# Mutating a minibinder against a YbjN domain-containing protein

The target is a YbjN domain-containing protein: MQEDECRRLLEALLRDSGVPWEQSGVWTRFRFREGVMVWELACRCRRGEVLIYSRYPMAAREWAAALEACGEANGALTRGAMFLQGETPVFRIRADLGDPYSARERLAEALEYSAAVMARYWGAFQNACRG

The starting binder is: MSGKEYLRKLIRQARRSISSSEDAEIAVLELQRAISRYYRRGRISREDLRELAAELKRLYKEVIKNR

Predicted structure:
């Protein structure tokens, strides 16, 4: 799938789920909520893939504590990577959209996986980001 | 070579080799994973983690400033 096809698929998923988004250059930005937990996502579409960045609404005062939490998450996860962008913990995962017949399911599954990860490690990052 | 010395070498190598913002993002991500993995595995102390994290944060700021 070409880049614009991947973007239209993402937009269709968001539209069908009632999730508003904004486009800023190559980035599609929106928010997810799980109970009281609200976080921002930024997606970048490329040929045959969507890169999904999910950002905690938290700031590390000390990188060491936040990196320790990232290491624990990365040691347990089978997909994606938890890391710091500046002071912000971010979970990055790639949706492989190479097969157009399964692309919608793969994208939805990657977004759901990211949401589950964000919820699972929410408490750990609240603790690591208090400083 | 100690784990601390090895990781410090990787940071220095990355500082010399980063030429774009995409290269910088990937390199810093991989360094973060290496440092936290060494700490989780007991290869570096908590004090080493603090020192290496500070060095990596400085590298991050340098490469962001150069973008």
């Amino acid at each position: 799938m070409q880049e614009d096809e991947c973007r239209r698929l993402l937009e269709a998923l968001l539209r069908d789920s009632g999730v508003p988004w904004e486009q800023s250059g190559v980035w599609t930005r929106f928010r997810f909520r799980e109970g009281v937990m609200v976080w921002e996502l930024a997606c970048r579409c490329r040929r045959g893939e969507v890169l999904i960045y999910s950002r905690y609404p938290m700031a590390a005062r000390e990188w060491a504590a936040a990196l320790e939490a990232c290491g624990e998450a990365n040691g347990a996860l089978t997909r994606g990577a938890m890391f710091l962008q500046g002071e912000t913990p971010v979970f990055r995962i790639r949706a492989d959209l190479g097969d157009p017949y399964s692309a919608r399911e793969r994208l939805a599954e990657a977004l759901e996986y990211s949401a589950a990860v964000m919820a699972r490690y929410w408490g750990a990052f609240q603790n690591a980001c208090r400083g | 070579m100690s784990g601390k010395e090895y990781l410090r070498k990787l940071i220095r190598q990355a500082r010399r080799s980063i030429s774009s913002s995409e290269d910088a993002e990937i390199a810093v991500l991989e360094l973060q994973r290496a440092i936290s993995r060494y700490y989780r595995r007991g290869r570096i102390s908590r004090e080493d983690l603090r020192e290496l994290a500070a060095e990596l944060k400085r590298l991050y700021k340098e490469v962001i400033k150069n973008r």

All structures here are computed, as is every verdict on whether a mutation strengthens, weakens or preserves binding; nothing is measured.

## Trial 1: R33W

Predicted affinity with R33W falls far below that of the starting design, our initial reference. On binder helix 2, R33 only grazes target N74, whereas the tryptophan rests against target A81. Elsewhere, binder E22 loses its salt bridge to target R46, E25 its hydrogen bond to target Q85, and Q32 its packing against target W63. Accommodating the ring may cost more than its new contact returns.

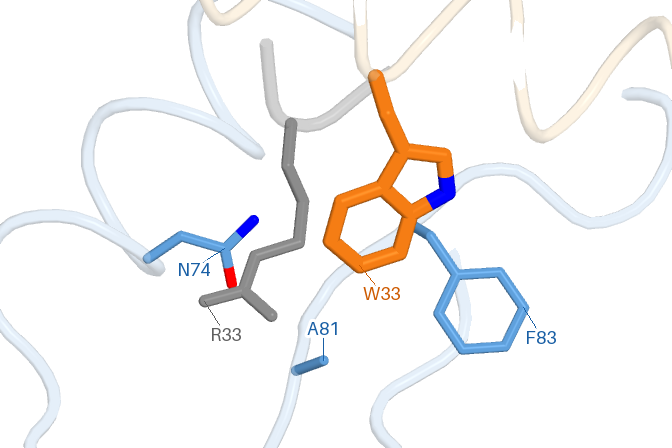
R33W near target N74, A81 and F83, with the old side chain gray, the new one orange and target residues blue. Dashes in these pictures mark polar contacts in a single prediction; a bond that most other predictions lack is treated as absent in the text.

## Trial 2: Y60L

The Y60L complex is predicted to be much weaker than the reference. Y60, on binder helix 3, lies against target W63 and G86 and hydrogen-bonds to the G86 backbone. Leucine is shorter, has no hydroxyl and finds no lasting contact, so hydrophobicity alone appears insufficient here.

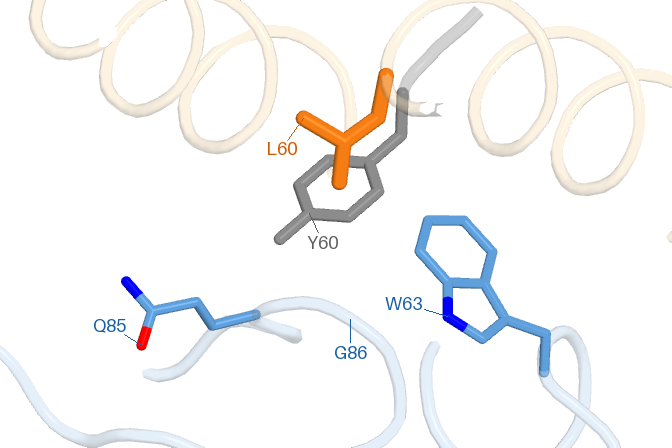
Y60L with target W63, Q85 and G86.

## Trial 3: S36G/Y39A

Modeling suggests that with S36G/Y39A the binder roughly retains its affinity, and the reference stays. On helix 2, position 36 skims target L67 and G71 as either serine or glycine. Alanine gives up the packing of Y39 against target E68, and binder R40 stops packing against target G71. Binder L49 now reaches E68, which may compensate.

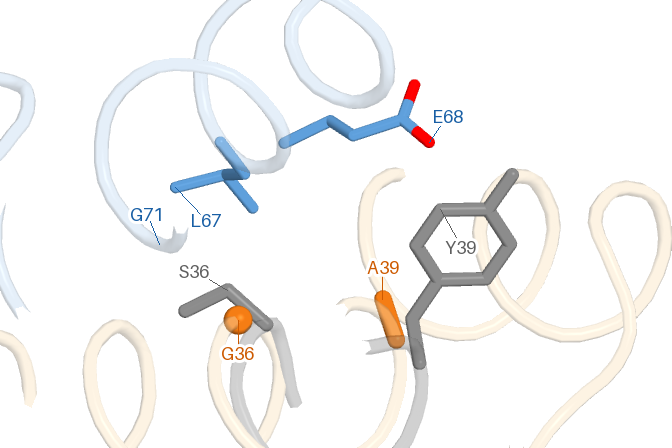
S36G/Y39A with target L67, E68 and G71.

## Trial 4: L56M

The binder bearing L56M is expected to engage the target about as tightly as the reference, so it is not adopted. Flexible methionine preserves this helix 3 position's contact with target W63. Other changes seem to balance: binder E25 trades target Q85 for target Y53, binder L29 gains target A81, and binder Q32 loses W63.

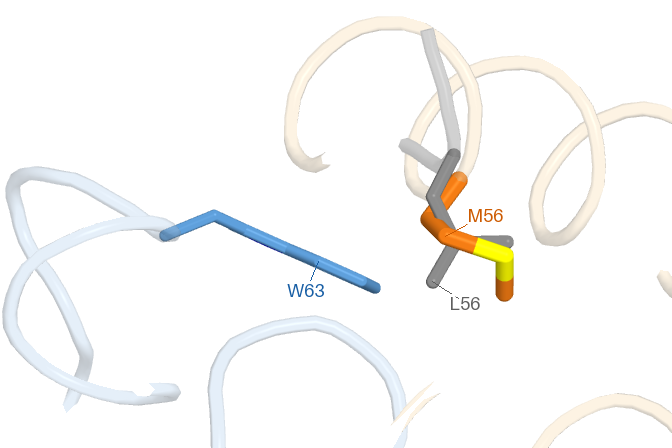
L56M beside target W63.

## Trial 5: L56F

L56F, within the binding region, is predicted to strongly disfavor binding. The variant cannot be placed reliably on the target, leaving no new contacts to read. Since leucine and methionine both fit against target W63, a plausible inference is that a broad, rigid ring does not.

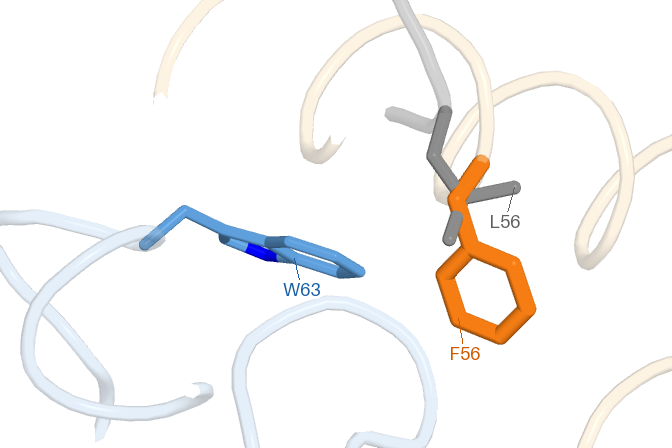
L56F beside target W63.

## Trial 6: L29P/L49E

For L29P/L49E, computed binding shows a large loss relative to the reference. Binder L29 ordinarily meets target F83 and binder L49 meets target A64, but the variant has no dependable bound arrangement. Proline could disrupt helix 2, while glutamate puts a charge at a nonpolar contact on helix 3. Either or both could be responsible.

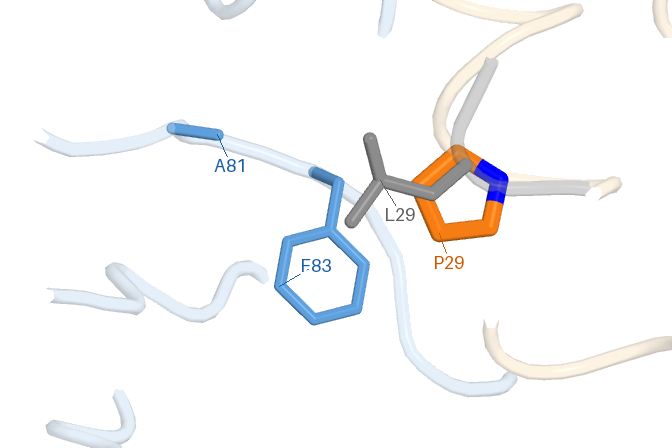
L29P overlaid on the earlier design's pose, with target A81 and F83.

## Trial 7: L29V

Predicted affinity with L29V is improved, and this variant becomes the reference. Valine keeps the helix 2 contact with target F83, while binder E25 loses its hydrogen bond to target Q85. The shorter side chain may sit more comfortably against the ring, but the contacts alone do not explain the gain.

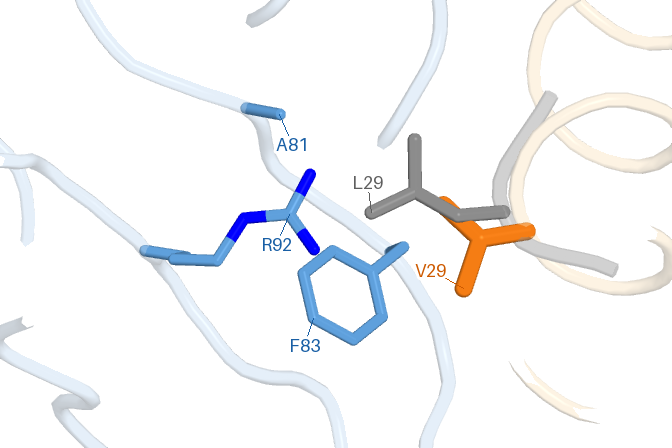
L29V with target A81, F83 and R92.

## Trial 8: Y39W

The Y39W complex is modeled as less tight than the reference. In the current reference, Y39 on helix 2 both leans on target E68 and hydrogen-bonds to it. Tryptophan keeps only the packing. Binder S36 gains a hydrogen bond to the backbone of target L67, apparently too little to offset a ring that suits this spot less well.

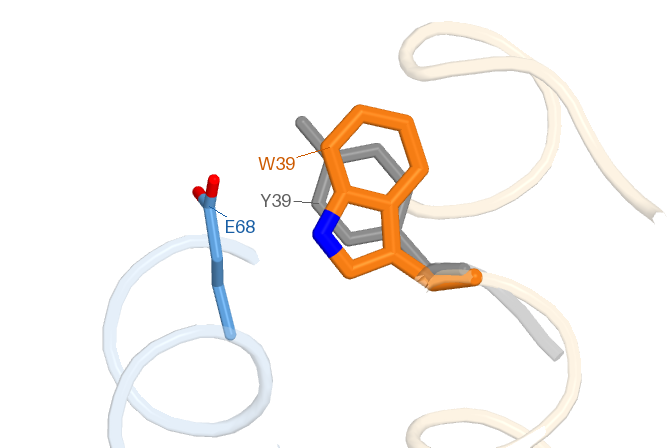
Y39W beside target E68.

## Trial 9: R33W

Modeling suggests that R33W, now added on top of L29V, leaves affinity about level, and it is not kept. Arginine only brushes target N74 and A81; tryptophan covers target A81 and F83 and hydrogen-bonds to the M82 backbone. Binder V28 also reaches target W63, while binder S36 and K57 bond to the backbones of target L67 and R61, respectively.

These extra contacts bring no predicted gain. Still, the same mutation is very costly in trial 1, so its effect seems to depend on residue 29, one helical turn away.

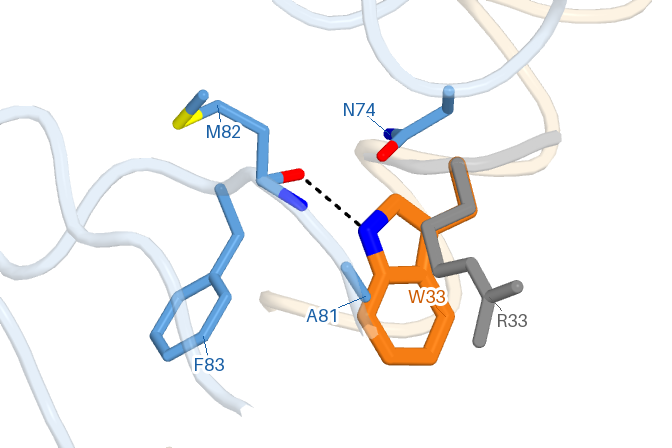
R33W with target N74, A81, M82 and F83.

## Trial 10: V28A

The binder bearing V28A is predicted to hold the target about as tightly as the reference, which stays. Neither side chain at this helix 2 position makes a persistent target contact. Binder E25 gains packing against target Y53 and F83 and a salt bridge to target R92. Perhaps offsetting that, binder Q32 loses target W63, and binder Y39 loses its hydrogen bond to target E68.

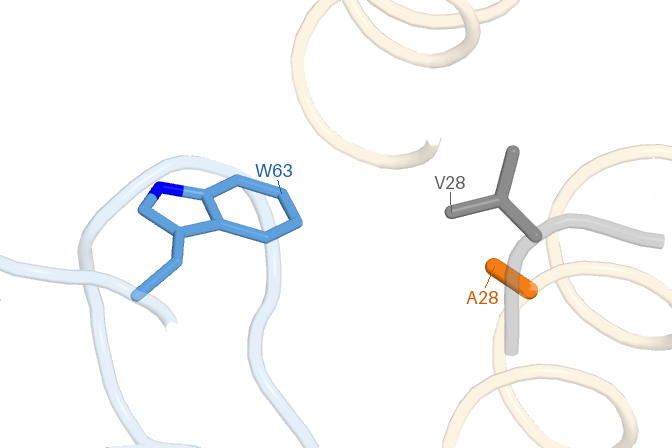
V28A with target W63.

## Trial 11: Q32F/Y60G

Within the binding region, Q32F/Y60G heavily disfavors predicted binding, and no trustworthy complex emerges. In the reference, Q32 on helix 2 nestles among target W63, L67 and L84 and hydrogen-bonds to the L84 backbone. Phenylalanine is bulkier and cannot form that bond. Glycine removes the Y60 side chain from target W63 and G86 and may loosen helix 3. This trial cannot separate their effects.

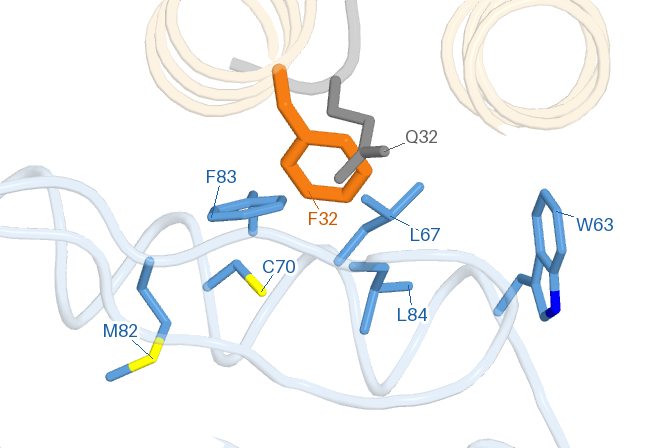
Q32F with target W63, L67, C70, M82, F83 and L84.

## Trial 12: R33I/R50K

For R33I/R50K, computed binding shows a gain, and both mutations join L29V in the reference. On helix 2, I33 makes only glancing contact with target N74 and A81, as arginine does. On helix 3, the salt bridge from R50 to target E62 gives way to K50 lying against target A64. The lysine's aliphatic stem may suit that small nonpolar surface, but neither mutation can be credited alone.

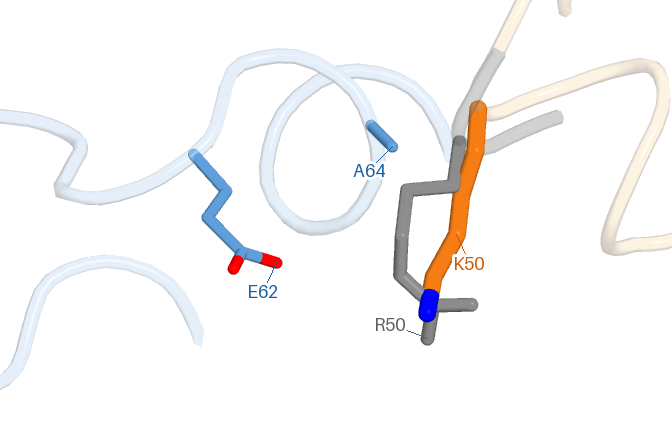
R50K with target E62 and A64.

## Trial 13: K57R/K65V

Predicted affinity with K57R/K65V is essentially unaltered, so the reference stands. On helix 3, R57 preserves lysine's packing against target W63 and salt bridge to target E87, adding a hydrogen bond to the backbone of target R61. Binder position 65 has no stable target contact either way. Binder E25 also regains its bond to target Q85, with no evident net benefit.

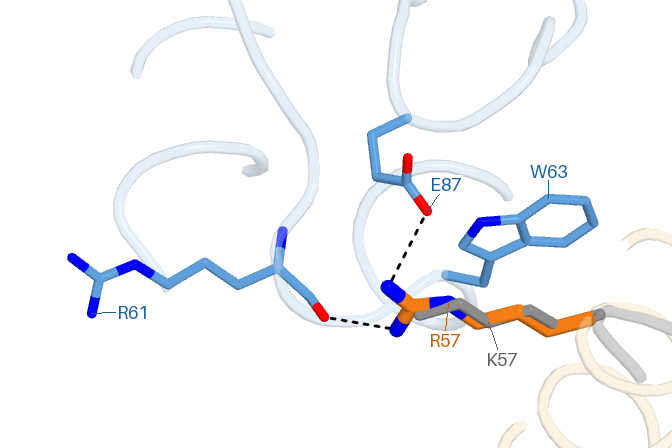
K57R with target R61, W63 and E87.

## Trial 14: A53L

The A53L complex is expected to be far weaker than the reference. A53, on helix 3, tucks its methyl group against target W63 and A64. With leucine there, the binder's placement becomes uncertain. The helix probably approaches the target too closely to admit a larger side chain.

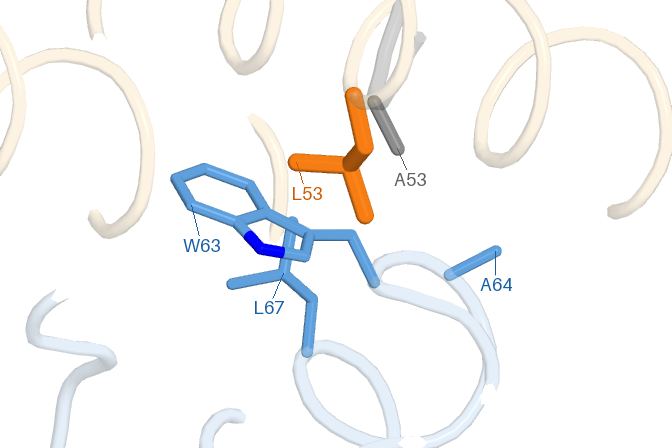
A53L overlaid on the earlier design's pose, with target W63, A64 and L67.

## Trial 15: Q32N

Modeling suggests that with Q32N the binder loses a great deal of affinity. Asparagine keeps target L67 and L84, including the backbone hydrogen bond, but touches target F83 in place of W63. Binder S36 and L49 gain target C70 and L67, respectively. However, binder K57 loses its salt bridge to target E87, and Y60 its bond to the target G86 backbone. Shortening this helix 2 residue by one methylene may shift the binder at the expense of helix 3.

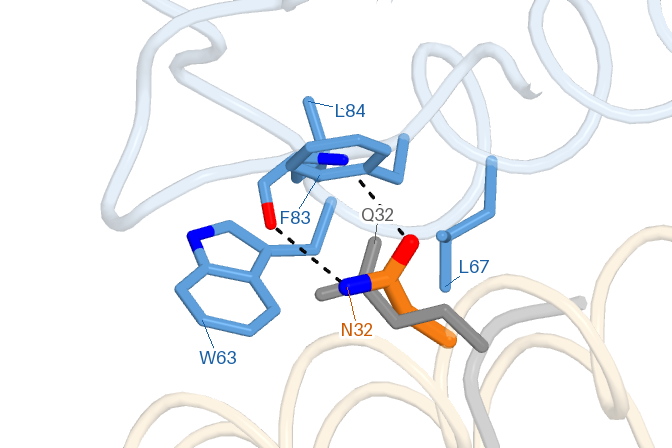
Q32N with target W63, L67, F83 and L84.

## Trial 16: K50E/K57Y

The binder bearing K50E/K57Y is predicted to engage the target less tightly than the reference. Both helix 3 positions keep their packing, E50 against target A64 and Y57 against target W63, but the salt bridge from position 57 to target E87 becomes a hydrogen bond. Making the binder more negative near an acidic surface is a likely cost, though each mutation's share is unknown.

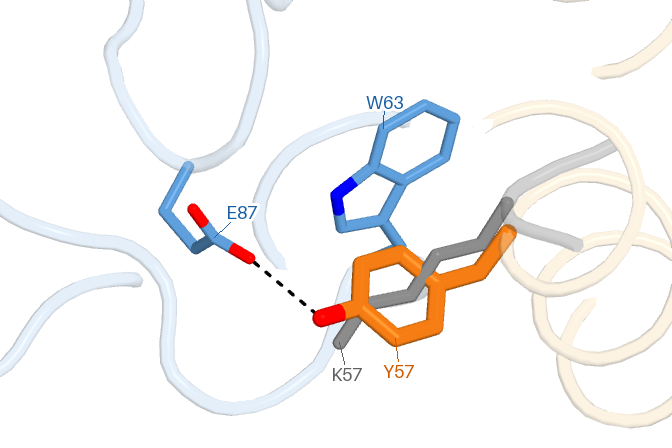
K57Y with target W63 and E87.

## Trial 17: R46F/A53F

R46F/A53F, on the binding face of helix 3, is computed to sharply disfavor binding, with no convincing placement on the target. Phenylalanine cannot replace the salt bridge from binder R46 to target E68. At position 53 it probably crowds target W63 and A64, consistent with A53L, although the pairing prevents assigning the loss to it alone.

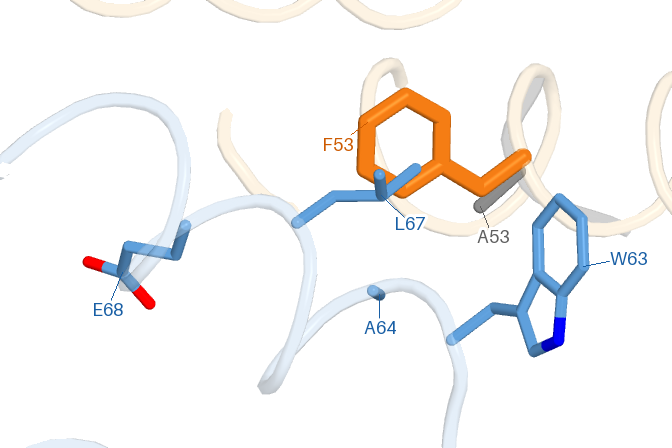
A53F overlaid on the earlier design's pose, with target W63, A64, L67 and E68.

## Trial 18: K57R

For K57R alone, computed binding is about at parity with the reference, so lysine stays. Arginine again keeps target W63 and E87 and adds a bond to the target R61 backbone. What seems to matter is what both residues offer: a long aliphatic stem with a positive tip.

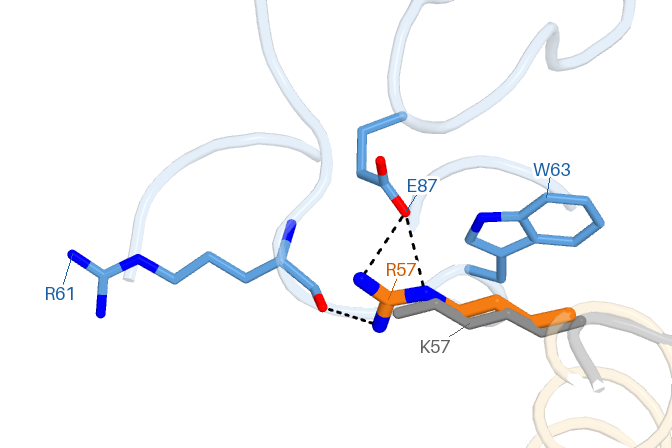
K57R beside target R61, W63 and E87.

## Trial 19: V29F/R46Y

Predicted affinity with V29F/R46Y is reduced, and the pair is dropped. On helix 2, F29 spreads over target A81 as well as F83. On helix 3, Y46 forfeits the salt bridge to target E68 and only skims target A64, A65 and E68. The lost charge pair, the extra bulk at position 29, or both may account for the decline.

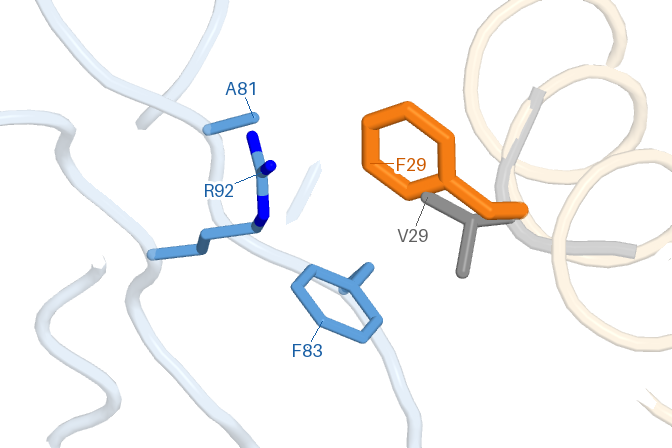
V29F with target A81, F83 and R92.

## The final design and what the target wants

The best design carries L29V/R33I/R50K, has a confidently modeled interface and is predicted to bind better than the start.

Its sequence is: MSGKEYLRKLIRQARRSISSSEDAEIAVVELQIAISRYYRRGRISREDLKELAAELKRLYKEVIKNR

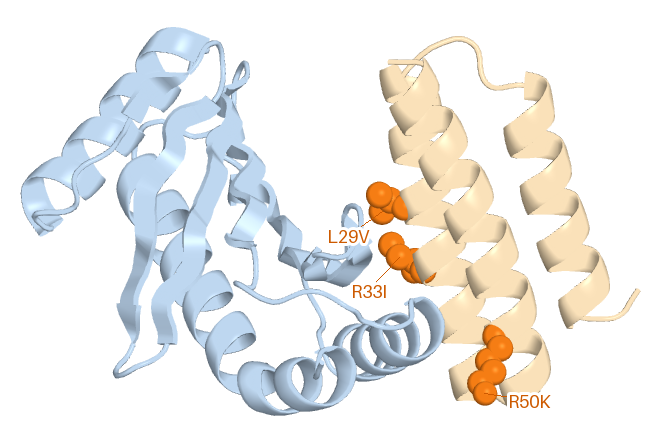
The whole final complex, with the target pale blue, the binder pale orange and the L29V/R33I/R50K side chains as orange spheres.

The predictions favor a binder that surrounds target W63 with Q32, A53, L56, K57 and Y60. Glutamine at 32 and tyrosine at 60 combine packing with hydrogen bonds to the target backbone at L84 and G86, and the shorter replacements tried fare much worse. Position 53 is best kept tiny, while 56 accepts leucine or methionine but not phenylalanine.

Against target F83, valine is the favored residue at binder position 29. I33 and K50 are favored as a pair, with K50 joining binder L49 against target A64. Binder R40 meets target G71, and binder Y39 meets target E68, although alanine at 39 is tolerated alongside S36G.

The models also favor positive charge opposite the target's glutamates: arginine at binder 46 for E68, and lysine or arginine at 57 for E87. The evidence against removing those charges comes from paired mutations, as does the case against proline at 29 and glutamate at 49. Finally, the predictions discourage adding bulk just to gain contacts, since no variant with a new aromatic residue improves on its reference.